# Fitting a nanobody to the thioesterase YigI

How can a binder cover a surface that mixes oily and charged side chains? Burying nonpolar groups is favorable, but polar groups stripped of water need new partners. This site, built mainly from helices and loops, poses that problem on YigI, a medium/long-chain acyl-CoA thioesterase from Gammaproteobacteria.

Target sequence: MSDLLELGRWSLSQQPFSCLMETKFEKAEKGDVVLSLDVRDEFKQNYGAVHGGVISYMIDVGLAYAAASEIRDCVTSELKINYLRPAVGEKIVARAKSIHVGSRQVVCECQVFSRHAEEEILVAIGIGTVNRVTDNRQN

Starting nanobody: QVQLVESGGGLVQAGDSLRLSCAASGRISRFPALGWFRQAPGKERERVASINLRGDREDYADSVKGRFTISRDNAKRTLYLQMNTLKPEDTAVYYCAADKSLFNIYWGQGTQVTVSS

In silico complex, binder last:
């Protein structure tokens, strides 16, 4: 297990909402992270597909960790999501990558897949901007 | 910014106990989690134990459950690891860590623990 993956799992375990969702850290490399969760009945909307709120959570956490692997102090500024297909598999997988690491911000993308057995279907995409946080007091 | 300094390491026999301490230069009550990690030669660093801000949720690696106890004293700005029934497999450099947010982790310099059979 890579050192960054172990640190990501520790960080994720300290977030109460991610613990409630039972989110797992699957891969952690600089600018490239993968998270997943197992679908539970509580996650489904009234037609049986995974609720868009769950999808948006996976995008949010994915973008945050992709950016945080690039720059250690950052805060999400904005996020835009496109929902493409119903998520009807038993697992949701979020694959997030940094696109651009700038002097003041990191732009990241995230693709969300619904997995059934070995097959994955793209169900949503997101793009977001994460800002560097600067401590104006010098150490 | 906080500095973390470990102490209490050393050479011991299998079955012995050690207590590690981690002193912080600043307030540790502002960190959601504190933890102990270890790294044996040629291996990746692994988490040993962690403790949340309130001190009421402790987490341990399976290899140390029942033998190690983590605790924190926010007033003294100190994190502890009580290590009982030490085994040669526990030989490693032990690092104190403070999780500020996401991947933003503050690390100590490490203290060597060597357990001879």
């Amino acid at each position: 297990m890579s050192d960054l993956l172990e640190l990501g799992r520790w960080s994720l375990s300290q977030q109460p909402f991610s613990c409630l969702m039972e989110t797992k850290f699957e891969k952690a490399e600089k600018g490239d992270v993968v998270l997943s969760l197992d679908v539970r009945d509580e996650f489904k909307q009234n037609y049986g597909a995974v609720h868009g709120g769950v999808i948006s959570y996976m995008i949010d956490v994915g973008l945050a960790y992709a950016a945080a692997s690039e720059i250690r102090d950052c805060v999400t500024s904005e996020l835009k999501i496109n929902y493409l297909r119903p998520a009807v598999g038993e697992k949701i997988v979020a694959r997030a990558k940094s696109i651009h690491v700038g002097s003041r911000q990191v732009v990241c993308e995230c693709q969300v897949f619904s997995r059934h057995a070995e097959e994955e279907i793209l169900v949503a995409i997101g793009i977001g901007t994460v800002n560097r946080v600067t401590d104006n007091r010098q150490n | 910014q906080v500095q973390l300094v470990e102490s209490g390491g050393g050479l011991v026999q299998a079955g012995d106990s050690l207590r590690l301490s981690c002193a912080a230069s600043g307030r540790i009550s502002r960190f959601p989690a504190l933890g102990w990690f270890r790294q044996a030669p040629g291996k990746e660093r692994e988490r040993v134990a962690s403790i949340n801000l309130r001190g009421d949720r402790e987490d341990y690696a399976d290899s140390v459950k029942g033998r190690f106890t983590i605790s924190r004293d926010n007033a003294k700005r100190t994190l502890y690891l009580q290590m009982n029934t030490l085994k040669p497999e526990d030989t490693a450099v032990y690092y104190c860590a403070a999780d500020k947010s996401l991947f933003n982790i503050y690390w100590g310099q490490g203290t060597q623990v060597t357990v001879s059979s």

All structures here are computed, as is every verdict on whether binding rises, falls or holds steady; nothing is measured. Numbering runs sequentially along each chain, with no antibody scheme. Each candidate is made from and compared with the reference, the best design up to that point.

## 1. F103K

What happens when lysine replaces the binder's F103, a CDR3 residue nestled among the target's L4, L7, G8, F25, Y65, A68 and S69?

Predicted binding is greatly reduced, and the candidate cannot be placed on the target with confidence. The pocket is mostly nonpolar, so lysine probably forfeits the ring's close fit while bringing a charge that is costly to bury.

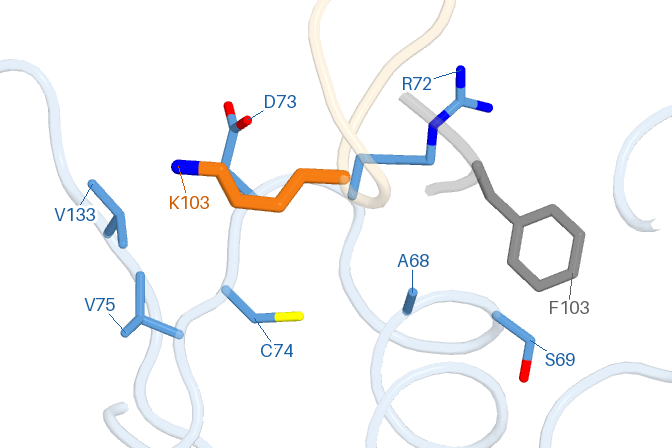
F103K, laid onto the earlier design's pose near target A68, S69 and R72, with the old side chain gray, the new one orange and target residues blue. Each close-up shows one of several predicted models, with close polar atoms joined by dashes; the description keeps to bonds found in a majority of the models.

## 2. I105L

In CDR3, I105 rests against the target's W10 and hydrogen-bonds to target R72 through its backbone. What does its isomer, leucine, do here?

The replacement sharply reduces predicted binding and leaves no reliable model of the complex. Isoleucine branches closer to the backbone, and that shape may matter for the packing or the loop's conformation.

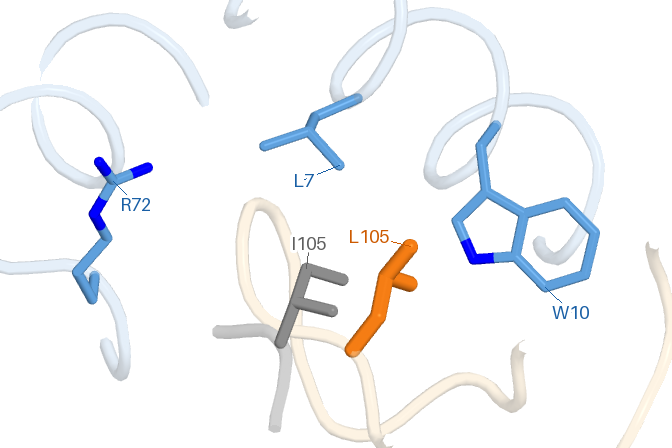
I105L, with target L7, W10 and R72.

## 3. A33L

The binder's A33, in CDR1, touches the target's W10 and Q14. How does the larger leucine compare?

Predicted binding is much reduced. Leucine meets the same target residues, so the contacts alone do not explain the drop. The space may suit only a small side chain.

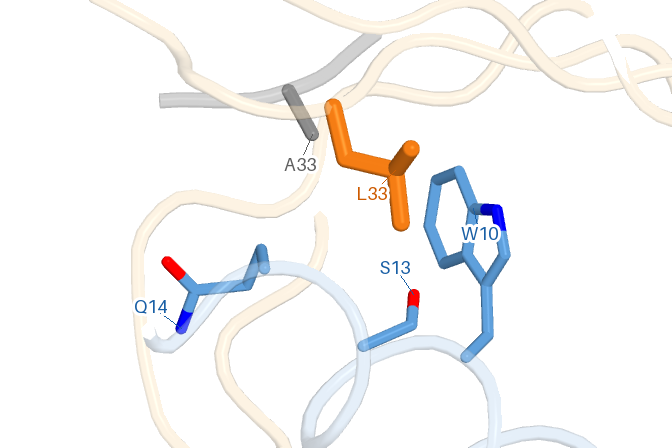
A33L, with target W10, S13 and Q14.

## 4. S50I+D99E

S50 in CDR2 both packs against and hydrogen-bonds to the target's W10, and D99 in CDR3 lies against the same tryptophan. What follows from making them isoleucine and glutamate?

Together they cause a large reduction in predicted binding. I50 touches W10 and Q14 but lacks the hydrogen bond, while E99 keeps W10 and bonds to target S11. Elsewhere, binder R45 loses its salt bridge to D3, R47 its packing on W10, and L102 its backbone bond to S11. Extra bulk may unsettle the fit around W10, though neither replacement can be blamed alone.

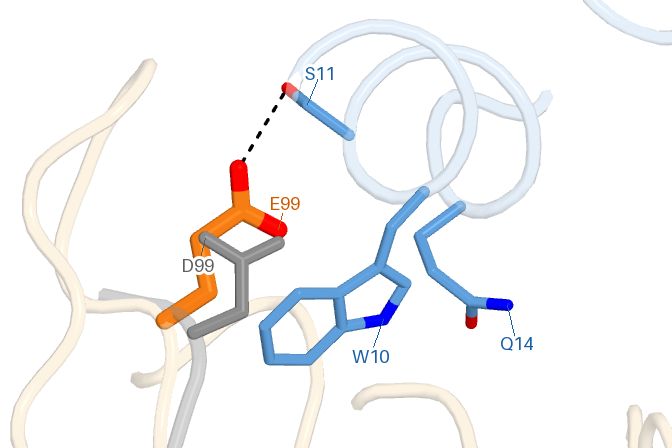
D99E from S50I+D99E, with target W10, S11 and Q14.

## 5. A33R

What if the binder's A33, beside target W10 and Q14, becomes a long, charged arginine?

Predicted binding is reduced by a wide margin. R33 touches Q14 but not W10, and the salt bridge between binder R45 and target D3 disappears. With leucine also faring badly, limited room is a plausible common cause.

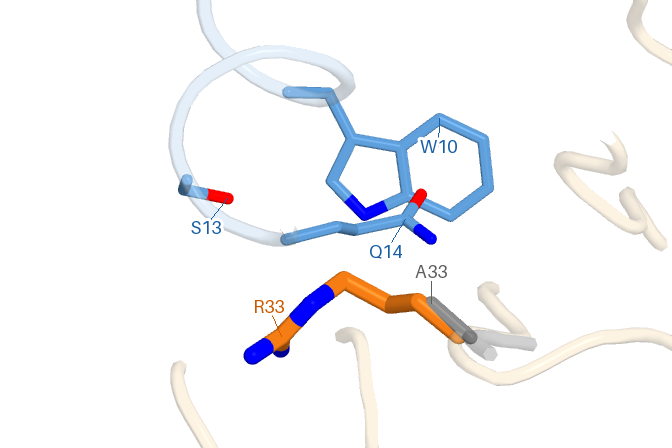
A33R, with target W10, S13 and Q14.

## 6. D99N

The binder's D99 holds a carboxylate against the target's W10. What is the effect of a neutral amide of similar shape?

Predicted binding is improved, and D99N becomes the reference. N99 packs against W10 just as aspartate does. The likely benefit is that a negative charge no longer has to shed water beside an aromatic ring.

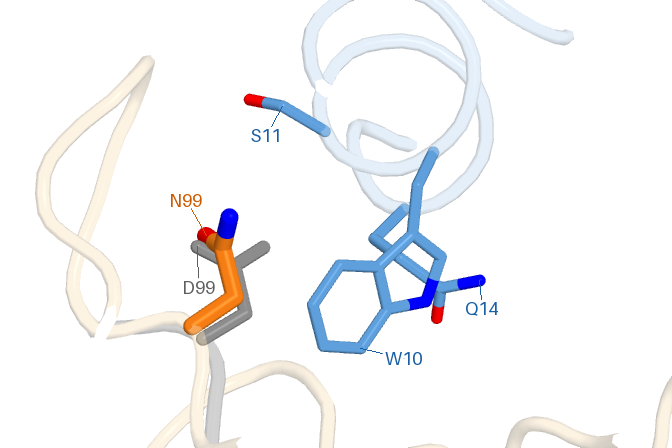
D99N, with target W10, S11 and Q14.

## 7. N99T

With the binder's N99 now lying against target W10, how does threonine, also neutral and polar, compare?

It reduces predicted binding, so N99 stays. T99 still touches W10, but the neighboring K100 loses a salt bridge that it makes to target D135 in the reference. Threonine's branch near the backbone may shift the loop; neutrality alone seems insufficient.

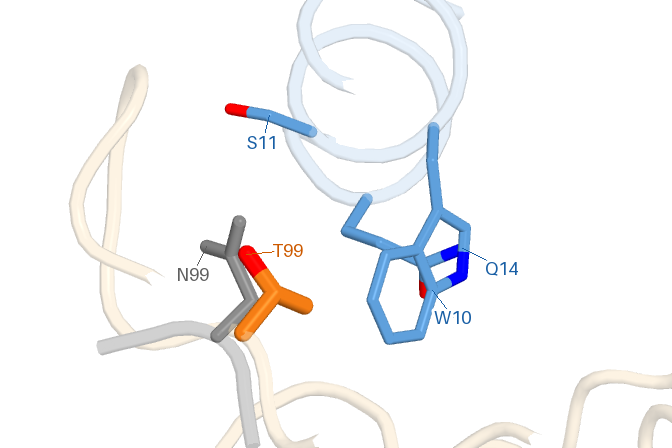
N99T, with target W10, S11 and Q14.

## 8. Y106I

Y106 in CDR3 only grazes the target's D135. What comes of exchanging it for isoleucine?

Predicted binding is essentially unchanged, and the reference stands. I106 makes no lasting contact, and the bridge from binder K100 to D135 is lost. Both the tyrosine and that bridge appear dispensable, which suggests the bridge does not account for the N99T result either.

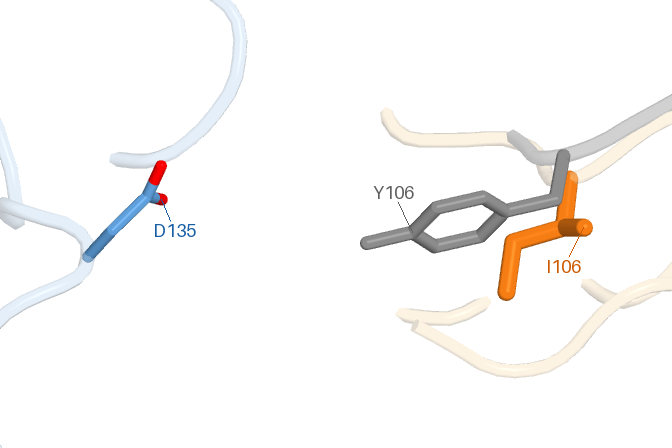
Y106I, with target D135.

## 9. R30D

R30 in CDR1 has no persistent contact with the target. What does reversing its charge do?

The replacement leaves predicted binding about the same and is not carried forward. D30 also stays clear of the target, so either charge probably remains comfortable in water.

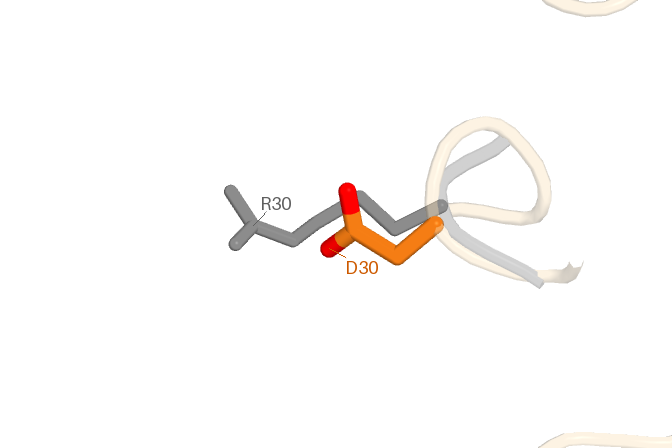
R30D, with no target residue close enough to be drawn.

## 10. P32V+N104L

P32 in CDR1 brushes the target's Q14, while N104 in CDR3 leans on target R72. How do valine and leucine fare in their places?

The pair improves predicted binding and joins D99N in the new reference. V32 packs against Q14. L104 lies against R72 and D73, and both it and binder F103 form main-chain hydrogen bonds with the backbone of R72. F103 also packs on R72, and binder L102 trades target A64 for C74.

CDR3 seems to settle more closely along the target's loop, where the hydrocarbon stem of arginine can suit a leucine. Still, neither replacement is tested alone, so the credit cannot be divided.

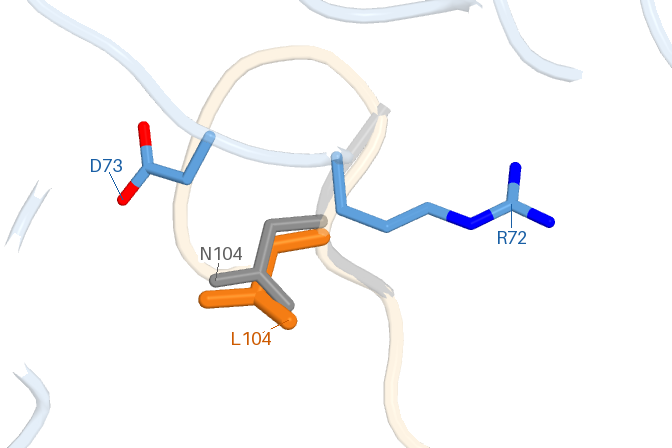
N104L from P32V+N104L, with target R72 and D73.

## 11. S50Y

The binder's S50 touches and hydrogen-bonds to target W10. What happens with tyrosine, which carries its hydroxyl on a ring?

Predicted binding is reduced, and serine is kept. Y50 packs against W10 without the hydrogen bond, and binder R47 loses its contact with that tryptophan. The hydroxyl probably sits too far out, while the ring may crowd its neighbor.

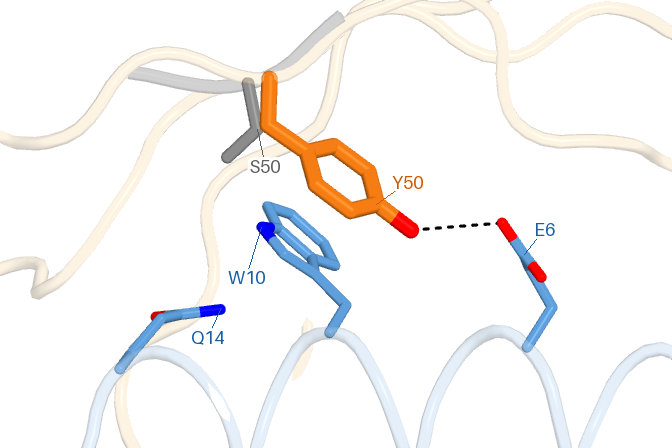
S50Y, with target E6, W10 and Q14.

## 12. L34H

L34 in CDR1 makes only glancing contact with the target's W10. What does histidine bring?

The candidate shows reduced predicted binding and is set aside. H34 packs against W10 and Q14, binder N99 gains a hydrogen bond to S11, and L102 regains A64. However, binder V32 leaves Q14, and A33 leaves both W10 and Q14. CDR1 appears to rearrange, giving up a better fit than it gains.

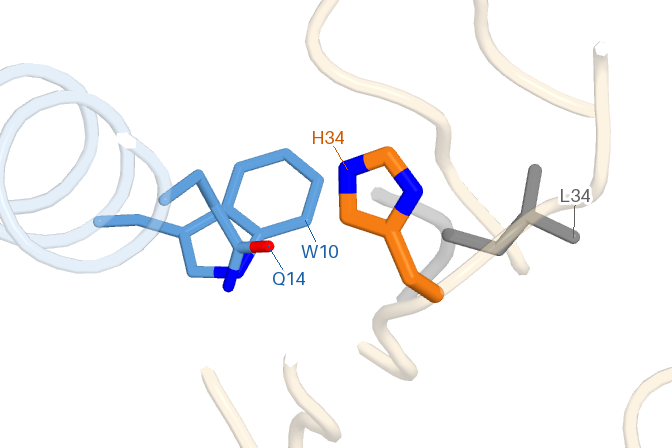
L34H, with target W10 and Q14.

## 13. R30T+S50M

In this reference, binder R30 just reaches the target's N139, and S50 keeps its packing and hydrogen bond with W10. What results from threonine and methionine at these positions?

Predicted binding is strongly reduced. T30 makes no stable contact, and M50 touches W10 without bonding to it. Binder R47 loses both W10 and its backbone bond to E6, while L102 swaps C74 for A64 and K100 gains a salt bridge to D73. Given the earlier tolerance of R30D and the cost of S50Y, methionine is the likelier cause, although it is not isolated.

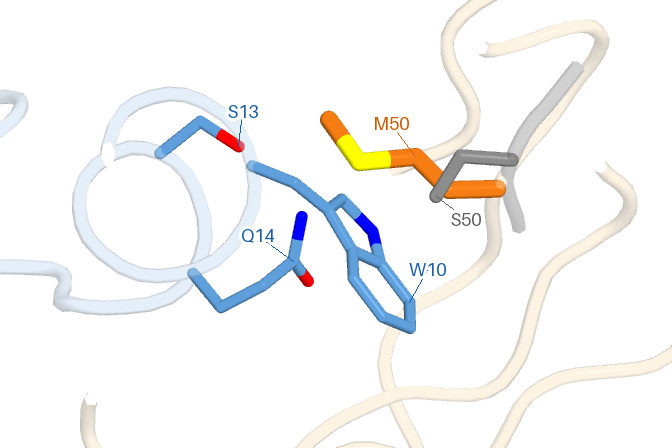
S50M from R30T+S50M, with target W10, S13 and Q14.

## 14. R30N+F103Q

Binder R30 skims target N139, while F103 fills the pocket around L7 and Y65, touches R72 and bonds to its backbone. What if they become asparagine and glutamine?

A steep reduction in predicted binding follows, and no trustworthy arrangement of the complex emerges. The replacements are not separated, but the resemblance to F103K suggests that the pocket disfavors a polar side chain even without a charge.

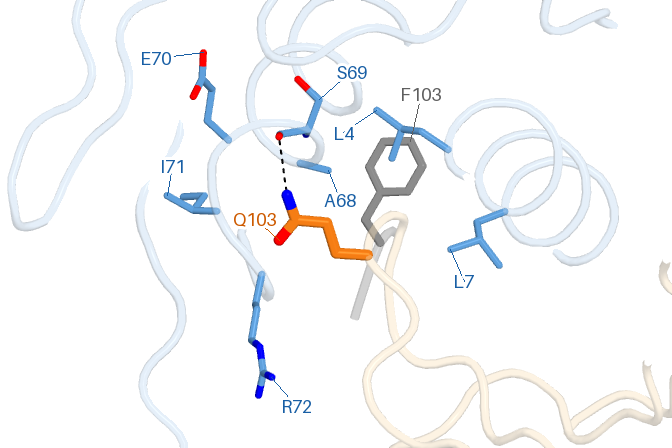
F103Q from R30N+F103Q, with target L4, L7, A68, S69 and R72.

## 15. N99L

The binder's N99 presents an amide to target W10. How does leucine, similar in outline but nonpolar, compare?

Predicted binding is improved, and N99L enters the reference. L99 packs against W10, S11 and Q14, while binder V32 loses touch with Q14. Leucine probably covers this stretch of helix without burying a polar group, and it avoids threonine's branch near the backbone.

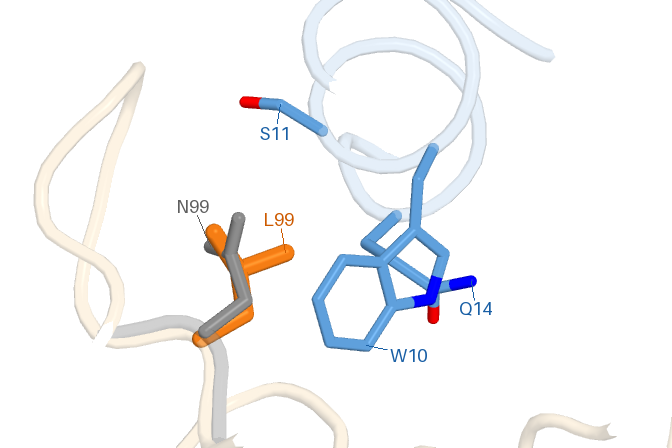
N99L, with target W10, S11 and Q14.

## What does this target want from a binder?

The best design overall carries P32V+D99L+N104L. Its predicted binding is greatly improved over the start, and its interface is modelled with confidence.

Final nanobody: QVQLVESGGGLVQAGDSLRLSCAASGRISRFVALGWFRQAPGKERERVASINLRGDREDYADSVKGRFTISRDNAKRTLYLQMNTLKPEDTAVYYCAALKSLFLIYWGQGTQVTVSS

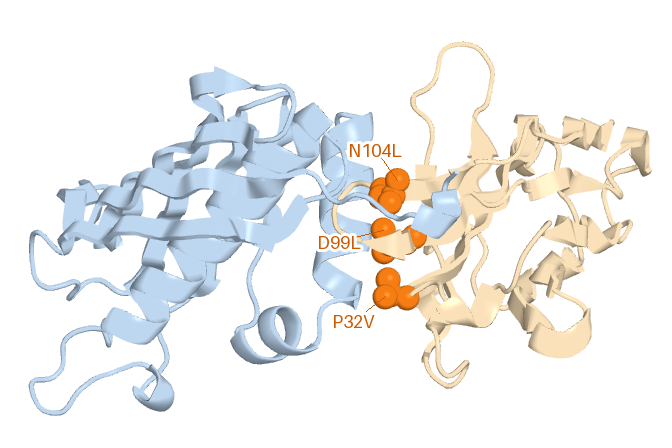
The whole final complex, with the target pale blue, the binder pale orange and side chains that differ from the start as orange spheres.

The predictions favor a close fit around the target's W10. On the binder, that means a small alanine at 33, a hydrogen-bonding serine at 50, leucine at 99 and isoleucine at 105. Framework residues F37, R47 and W107 help cover the same helix, and R45 pairs with target D3, though none of these is varied.

They also favor phenylalanine at binder position 103, filling the nonpolar pocket, with L102 alongside and the CDR3 backbone bonded to target R72. Leucine at 104 fits this arrangement, but its support comes only jointly with V32. Peripheral positions 30 and 106 tolerate the single replacements tried.

What the predictions discourage is extra bulk at binder positions 33 and 50, histidine at 34, a charge or threonine at 99, polar side chains at 103, and even the modest change of shape to leucine at 105.